# An antibody Fv against Amphinase-2

The starting design is an antibody Fv that sits on surface loops and adjoining helices of Amphinase-2, a ribonuclease from the frog Lithobates pipiens.

Target sequence: KPKEDREWEKFKTKHITSQSVADFNCNRTMNDPAYTPDGQCKPINTFIHSTTGPVKEICRRATGRVNKSSTQQFTLTTCKNPIRCKYSQSNTTNFICITCRDNYPVHFVKTGKC

Starting design: VH: EVQLVQSGAEVKKPGASVKVSCKASGYTFANNAIHWVRQAPGQGLEWIGGIRAYNGDTFYRRKFQGRVTMTADTSTSTVYMELSSLRSEDTAVYYCARPVVDEIHDKTYWGQGTLVTVSS VL: DVQVTQSPSSLSASVGDRVTITCRSSQSLLDFFGNDFLSWYLHKPGKAPQLLIYEMDSLTSGVPDRFSGSGSGTDFTLTISSLQPEDFATYYCQQTLNYPRTFGQGTKVEIK

Predicted starting complex, target first:
Amino acid sequence: KPKEDREWEKFKTKHITSQSVADFNCNRTMNDPAYTPDGQCKPINTFIHSTTGPVKEICRRATGRVNKSSTQQFTLTTCKNPIRCKYSQSNTTNFICITCRDNYPVHFVKTGKC
Amino acid sequence: EVQLVQSGAEVKKPGASVKVSCKASGYTFANNAIHWVRQAPGQGLEWIGGIRAYNGDTFYRRKFQGRVTMTADTSTSTVYMELSSLRSEDTAVYYCARPVVDEIHDKTYWGQGTLVTVSS
Amino acid sequence: DVQVTQSPSSLSASVGDRVTITCRSSQSLLDFFGNDFLSWYLHKPGKAPQLLIYEMDSLTSGVPDRFSGSGSGTDFTLTISSLQPEDFATYYCQQTLNYPRTFGQGTKVEIK
């Protein structure tokens, strides 16, 4: 599989969820081995409650590696500030800033515009 | 800066035990795991096991099961690895390591190594 | 236990050469999400090992881009596009999908 396809697949796994906000649980998600192998607790991760299409659209006209702001807002869950791998959960609606590799989202930069 | 500092070299007789410490600094110890790897003279790297710091969950390679015990002391940010019933083939440099966390924290940090020599 | 086997066990090459090292796993290292859980380490005598690549092709920060990883499932390759004097070392692959974690036997790269 081409490297750019793998980066997009990883982005989807790490940052896009089909779960509703009401059903989302940071402690369950962030402690799943698929997200944090080797027993490590990731310091922060933001999940976008969306299908993949609207997120991919942010990068539609990008060339090279570039940060792009979304033009629409998304419902977001941020898992942060673990204390003994127990996370604080914060739900917001905001724009997002992501890194595109050409037409593919590859990195979540921050909540809000770039 | 993340640092892992290990206890000093040890010389042991067969049948004895050794306890190597690994003191961590520069990161949130209780949110992470420490893994142990050794290298015997003329041999490759061998993974021994690991421990999650906050709850003490361990995972050992089967060949060491029953001889290795790992513990963590979150108050001192220190992991200990004890290997019992030592044999001459346990002579090796023992390393502690903190594995990659994510794409932002993408380095493995290693202790300086602890030489354990087992000889009659 | 998942076994990983490297080839070759040693090689000699000149500065500027393209070097390839292969690693074969006894089981697939591909997870449900499409990540290949294979890492490559560099190890020099008297120093701790250094991670070069994790998850098959993710280059660790600070590692020169002459290093690259490729492969899928059970067959993996570390490539050094233009060997430099500081690249003389022993290289290890490690599978990181299953416990216990297992290393390959190592490949010694000698320059000159």
């Amino acid at each position: 599989k081409p490297k750019e396809d793998r980066e997009w697949e990883k982005f989807k796994t790490k940052h896009i969820t089909s779960q509703s906000v009401a059903d989302f649980n940071c402690n369950r998600t962030m402690n799943d081995p698929a997200y944090t192998p080797d027993g490590q607790c990731k310091p922060i991760n933001t999940f976008i409650h969306s299908t993949t299409g609207p997120v991919k659209e942010i990068c539609r006209r990008a060339t090279g590696r570039v940060n792009k702001s979304s033009t629409q807002q998304f419902t977001l869950t941020t898992c942060k500030n673990p204390i003994r791998c127990k996370y604080s959960q914060s739900n917001t609606t905001n724009f997002i800033c992501i890194t595109c590799r050409d037409n593919y989202p590859v990195h979540f930069v921050k909540t809000g515009k770039c | 800066e993340v640092q892992l500092v290990q206890s000093g070299a040890e010389v042991k007789k067969p049948g004895a035990s050794v306890k190597v410490s690994c003191k961590a600094s520069g990161y949130t110890f209780a949110n992470n795991a420490i893994h142990w790897v050794r290298q015997a003279p003329g041999q490759g790297l061998e993974w021994i096991g690991g421990i999650r710091a906050y709850n003490g969950d361990t995972f050992y390679r089967r060949k060491f099961q029953g001889r290795v015990t790992m513990t963590a002391d979150t108050s001192t940010s220190t992991v200990y690895m004890e290997l019992s019933s030592l044999r001459s083939e346990d002579t090796a440099v023992y390393y502690c390591a903190r594995p990659v966390v994510d794409e932002i924290h993408d380095k493995t940090y290693w202790g300086q190594g602890t030489l354990v020599t087992v000889s009659s | 236990d998942v076994q990983v086997t490297q080839s070759p066990s040693s090689l000699s090459a000149s500065v500027g050469d393209r070097v390839t090292i292969t690693c074969r796993s006894s089981q697939s290292l591909l997870d449900f999400f499409g990540n290949d859980f294979l890492s490559w380490y560099l190890h020099k005598p008297g120093k701790a090992p250094q991670l070069l690549i994790y998850e098959m092709d993710s280059l660790t920060s600070g590692v020169p881009d002459r290093f690259s990883g490729s492969g899928s499932g059970t067959d993996f390759t570390l490539t050094i596009s233009s060997l430099q004097p500081e690249d003389f070392a022993t290289y290890y692959c490690q599978q990181t999908l299953n416990y216990p974690r297992t290393f390959g036997q190592g490949t010694k790269v000698e320059i000159k």

Binder residues are marked HC (heavy chain) or LC (light chain), and unmarked residues belong to the target. Numbering runs sequentially along each chain, without an antibody scheme.

The HC covers the target loops Asp38 to Pro43 and Pro82 to Cys85. The LC faces the helical residues Arg6, Lys10 and Thr13, and also reaches Ala34 and Asp38. All structures and changes in binding here come from computation, not experiment. Each mutant is compared with the template, the best design up to that point.

## The central loop and its flanks

What does HC H35K do together with LC F33I/N35E?

Prediction: The mutant is predicted to bind far more weakly. In the template, HC His35 hydrogen-bonds to the Asp38 backbone, LC Phe33 rests on Thr13 and Ala34, and LC Asn35 lies against Lys10. The mutant cannot be placed reliably, so its contacts are unknown and no single mutation can be blamed.

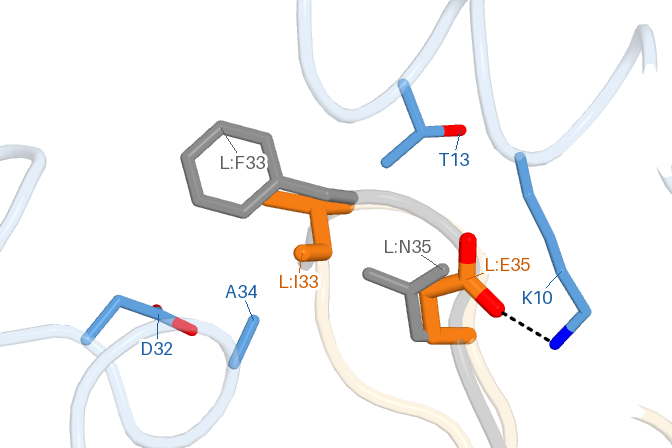
LC F33I/N35E near target Lys10, Thr13, Asp32 and Ala34, with the old binder laid onto the new pose, old side chains gray, new ones orange and target residues blue. Dashes in these pictures mark polar contacts in a single prediction; the discussion ignores those that don't recur across predictions.

What about LC F33L alone?

Prediction: Predicted binding is essentially unchanged, and the template stays. This CDR-L1 leucine keeps phenylalanine's contacts with Thr13 and Ala34 and adds Tyr35, suggesting that the patch does not require an aromatic ring.

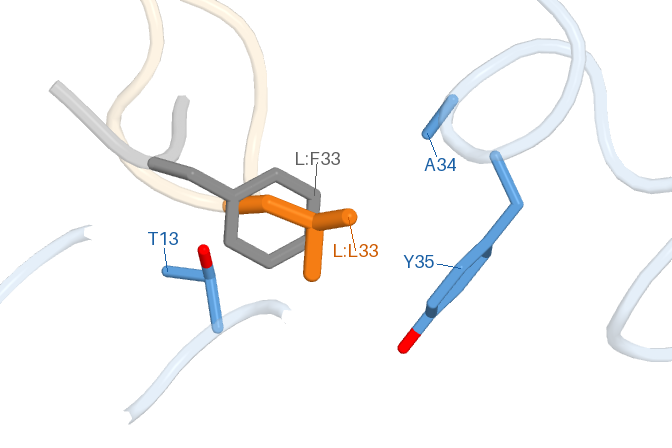
LC F33L beside target Thr13, Ala34 and Tyr35.

How does HC V101Y fare in CDR-H3?

Prediction: Predicted affinity decreases sharply. Valine sits against Gln40, whereas the tyrosine mutant has no dependable pose. The much larger ring may not fit beside this loop.

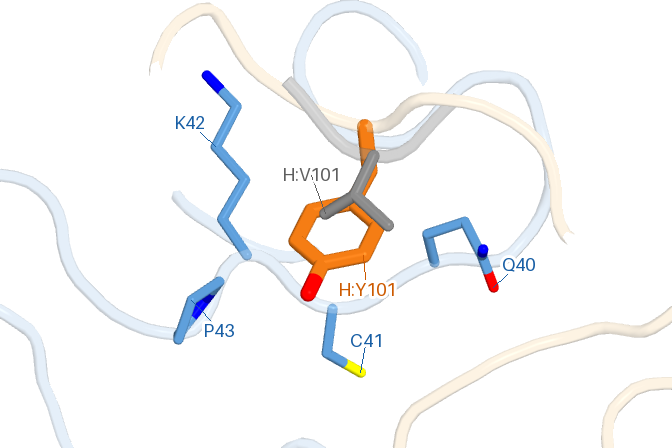
HC V101Y beside target Gln40, Cys41, Lys42 and Pro43.

What follows from HC A33Q in CDR-H1?

Prediction: The mutation is predicted to weaken binding greatly. Alanine nestles against Gly39 while its backbone hydrogen-bonds to Gln40. The mutant's placement is uncertain, but glutamine plausibly needs more room than this close approach allows.

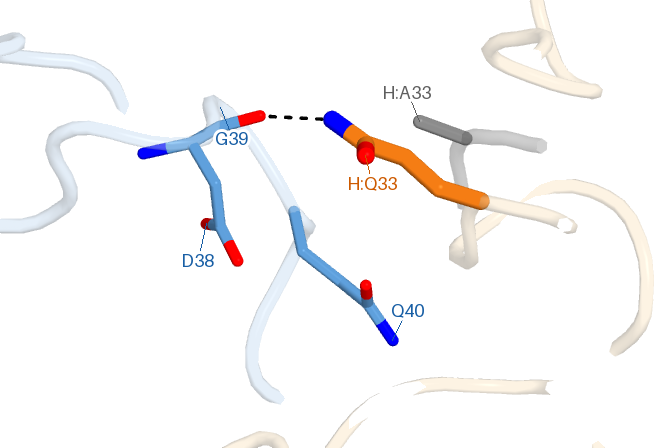
HC A33Q beside target Asp38, Gly39 and Gln40.

What does HC V100I do in CDR-H3?

Prediction: Predicted affinity increases, and this mutant becomes the template. Valine and isoleucine both only graze Gln40, so the contacts do not explain the gain. The extra methylene might help support the binder's own loop.

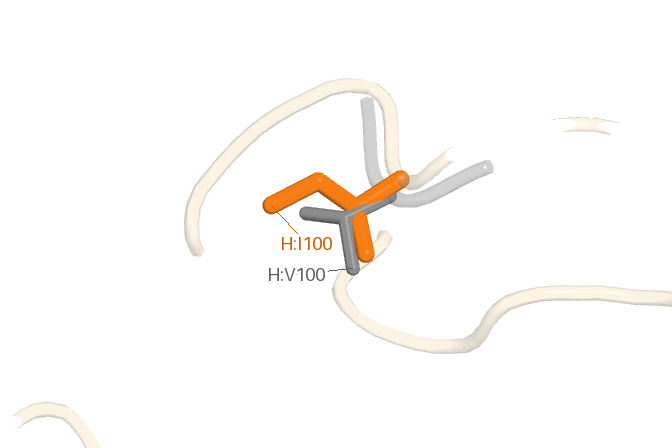
HC V100I, with no target residue near enough to be drawn.

How does LC F32R/F33L/F37R fare in CDR-L1?

Prediction: Predicted binding is slightly improved, and all three mutations join the template. LC Phe32 has no stable partner, whereas LC Arg32 forms a salt bridge with Asp32. LC Phe37 only brushes Pro37, whereas LC Arg37 lies against it and hydrogen-bonds to the Ala34 backbone. At LC position 33, leucine extends the contact from Thr13 to Ala34 and Tyr35. Arginine suits carboxylates and backbone carbonyls, but the small gain belongs to the set.

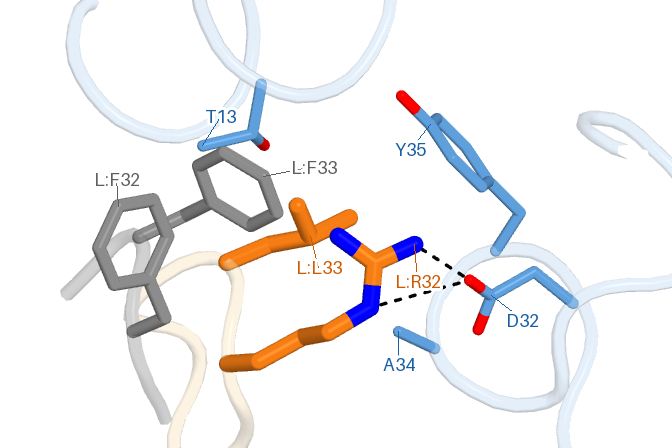
LC F32R/F33L beside target Thr13, Asp32, Ala34 and Tyr35.

What happens with LC R32Y/R37V/S58Y?

Prediction: Predicted binding is about the same, so the template is kept. LC Tyr32 trades the Asp32 salt bridge for contact with Ala34, and LC Val37 loses arginine's hold on Ala34 and Pro37. LC Tyr58 keeps serine's hydrogen bond to Lys10 and also leans on that residue. Gains may offset losses, or the arginine contacts may be worth little.

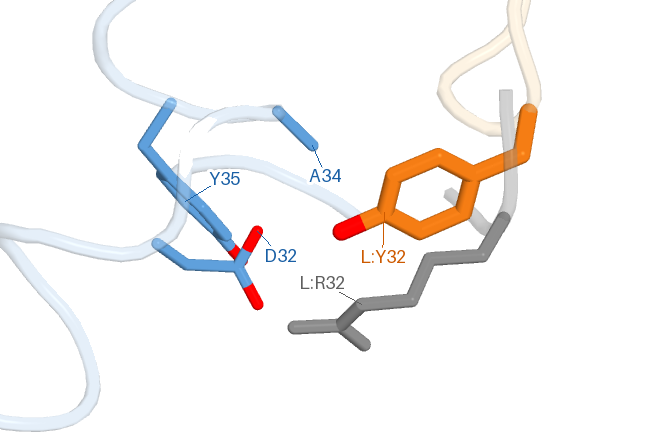
LC R32Y beside target Asp32, Ala34 and Tyr35.

## Around target Cys41 and Lys42

What is the effect of HC D102T?

Prediction: The mutant is predicted to bind more weakly. This CDR-H3 aspartate lies against Lys42, while threonine only skims Lys42 and Tyr35. A negative charge near the lysine probably helps, even without a salt bridge.

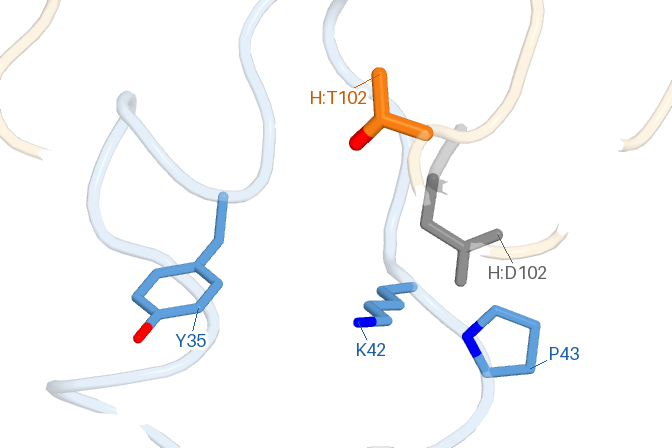
HC D102T near target Tyr35, Lys42 and Pro43.

What does HC N31W/I104N do together with LC R32F?

Prediction: Predicted binding is greatly reduced. In CDR-H1, HC Asn31 hydrogen-bonds to the backbone of Pro82, Arg84 and Cys85. Tryptophan keeps the Pro82 bond and a main-chain bond to Cys41, and it reaches Pro43, but the Arg84 and Cys85 bonds disappear. LC Phe32 touches Asp32 and Ala34 without a salt bridge, and HC position 104 hardly meets His107 either way. The lost polar bonds are a plausible cause, though no mutation is isolated.

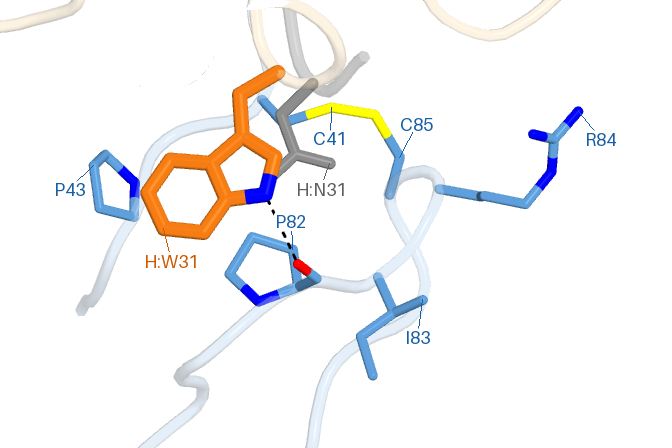
HC N31W among target Cys41, Pro43 and Pro82 to Cys85.

## The helical face and the loops beside it

How does LC N35I fare in CDR-L1?

Prediction: The mutation is predicted to strengthen binding and is carried into the template. Asparagine makes only glancing contact with Lys10 and Thr13, as isoleucine does with Thr13 and Lys14. Nearby, the LC Leu33 backbone gains a hydrogen bond to Thr13, so isoleucine may act indirectly by settling the loop against the helix.

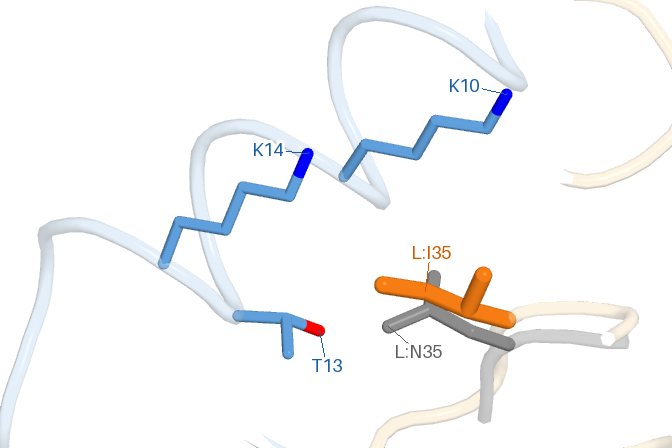
LC N35I near target Lys10, Thr13 and Lys14.

What comes of HC N31F combined with LC D57V/R101H?

Prediction: Predicted affinity decreases steeply. HC Phe31 keeps the main-chain bond to Cys41 and still meets Pro82, but it cannot reproduce asparagine's side-chain hydrogen bonds. LC Val57 rests on Arg6, giving up salt bridges to Arg6 and Lys10 and a backbone bond to Lys3. In CDR-L3, LC His101 replaces the Asp38 salt bridge with hydrogen bonds to Asp38 and the Pro37 backbone. Any of these losses could contribute.

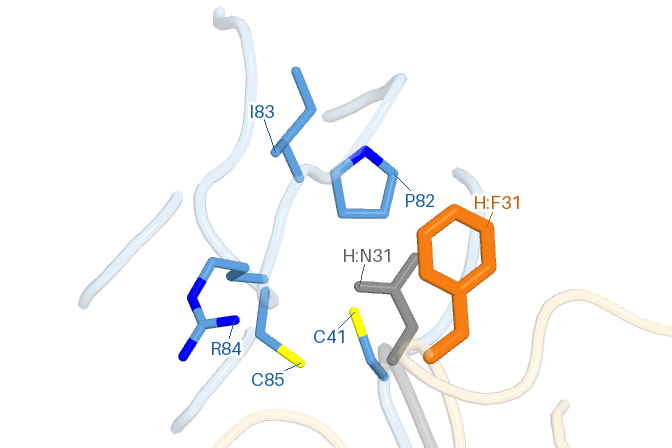
HC N31F among target Cys41 and Pro82 to Cys85.

What does LC S58D do in CDR-L2?

Prediction: Predicted affinity stays about level, and the template keeps serine. Its hydrogen bond to Lys10 becomes a salt bridge with aspartate. LC Asp57 already pairs with that lysine, which may leave little for another acid to add.

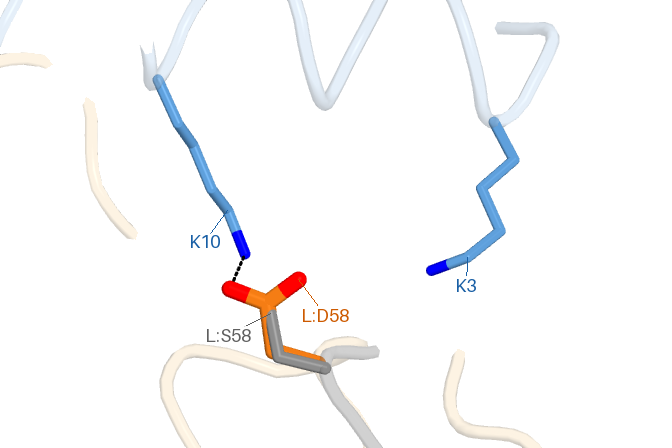
LC S58D beside target Lys3 and Lys10.

## Around target Arg84 and His107

What is the effect of HC Y54N in CDR-H2?

Prediction: Predicted binding is practically unchanged, and the template stands. Like tyrosine, asparagine touches Arg84 and Cys85 and bonds to Arg84 through its backbone. HC Ala30 and HC Thr74 also pick up contacts with Arg84, so the ring seems replaceable.

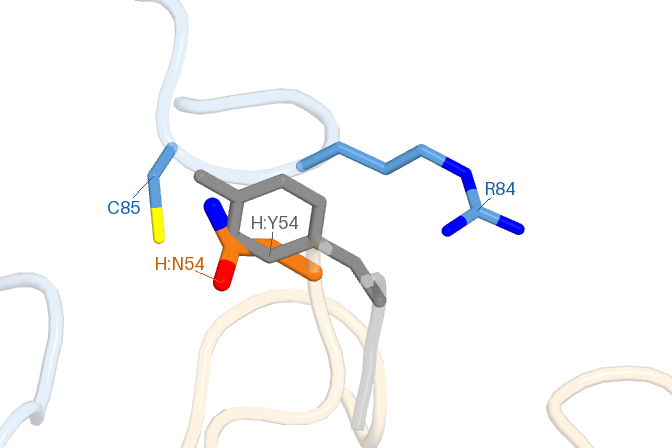
HC Y54N beside target Arg84 and Cys85.

How does HC E103Y fare in CDR-H3?

Prediction: The mutation is predicted to weaken binding. Glutamate forms salt bridges with Lys14 and Lys42. Tyrosine instead lies against Lys14, His15 and His107, and hydrogen-bonds to His15 and the Phe108 backbone. Its wider reach apparently does not repay the lost charge pairing.

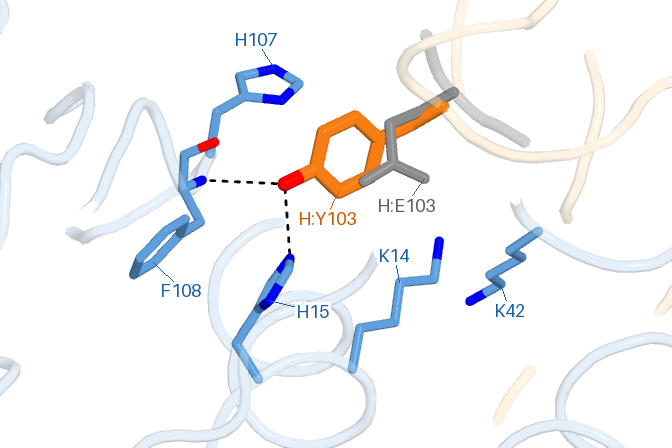
HC E103Y among target Lys14, His15, Lys42, His107 and Phe108.

What about the neighboring mutation, HC I104F?

Prediction: Predicted binding is reduced. Isoleucine and phenylalanine both sit against His107, so that contact does not explain the difference. Elsewhere, HC Tyr54 loses its backbone bond to Arg84 and LC Asp57 its salt bridge to Arg6, hinting that the ring shifts the fit.

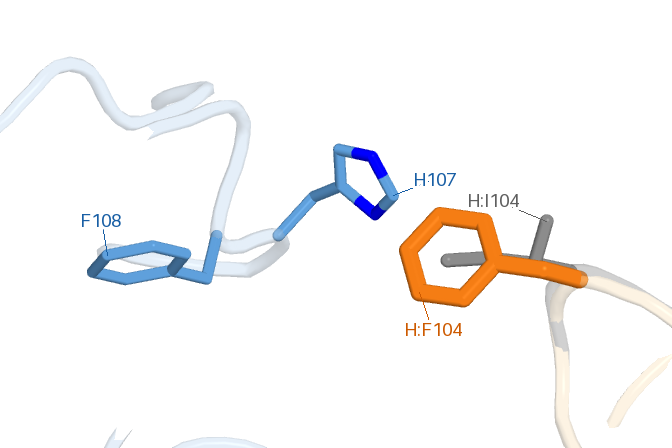
HC I104F beside target His107 and Phe108.

## The interface as a whole

The best design carries HC V100I and LC F32R/F33L/N35I/F37R. It is predicted to bind far more tightly than the starting design, and its interface is modelled with confidence.

Final design: VH: EVQLVQSGAEVKKPGASVKVSCKASGYTFANNAIHWVRQAPGQGLEWIGGIRAYNGDTFYRRKFQGRVTMTADTSTSTVYMELSSLRSEDTAVYYCARPIVDEIHDKTYWGQGTLVTVSS VL: DVQVTQSPSSLSASVGDRVTITCRSSQSLLDRLGIDRLSWYLHKPGKAPQLLIYEMDSLTSGVPDRFSGSGSGTDFTLTISSLQPEDFATYYCQQTLNYPRTFGQGTKVEIK

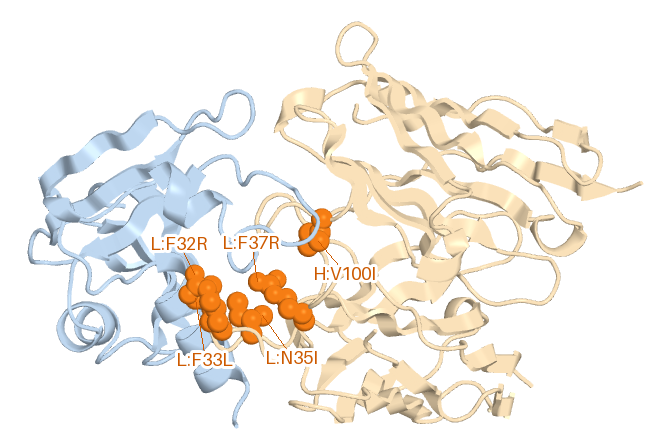
The whole final complex, with the target pale blue, the binder pale orange and side chains that differ from the start as orange spheres.

Along the target's central loop, the predictions favor compact side chains: alanine at HC 33 and valine at HC 101. HC His35 and LC Arg101 engage Asp38, and HC Asn31 bonds to the backbone around Arg84. These three are sensible to keep, although they are changed only in combined mutants.

The predictions also favor acids facing the target's basic residues, most clearly HC Asp102 and HC Glu103 near Lys42 and Lys14, and more tentatively LC Asp57 near Arg6 and Lys10. Isoleucine is preferred at HC 100 and LC 35 despite little direct contact. Arginines at LC 32 and LC 37, with leucine at LC 33, give a slight advantage as a set, while HC 54 and LC 58 tolerate the alternatives tried.

The changes to avoid, by these predictions, are added bulk at HC 33, HC 101 or HC 104, loss of charge at HC 102 or HC 103, and probably an aromatic ring at HC 31.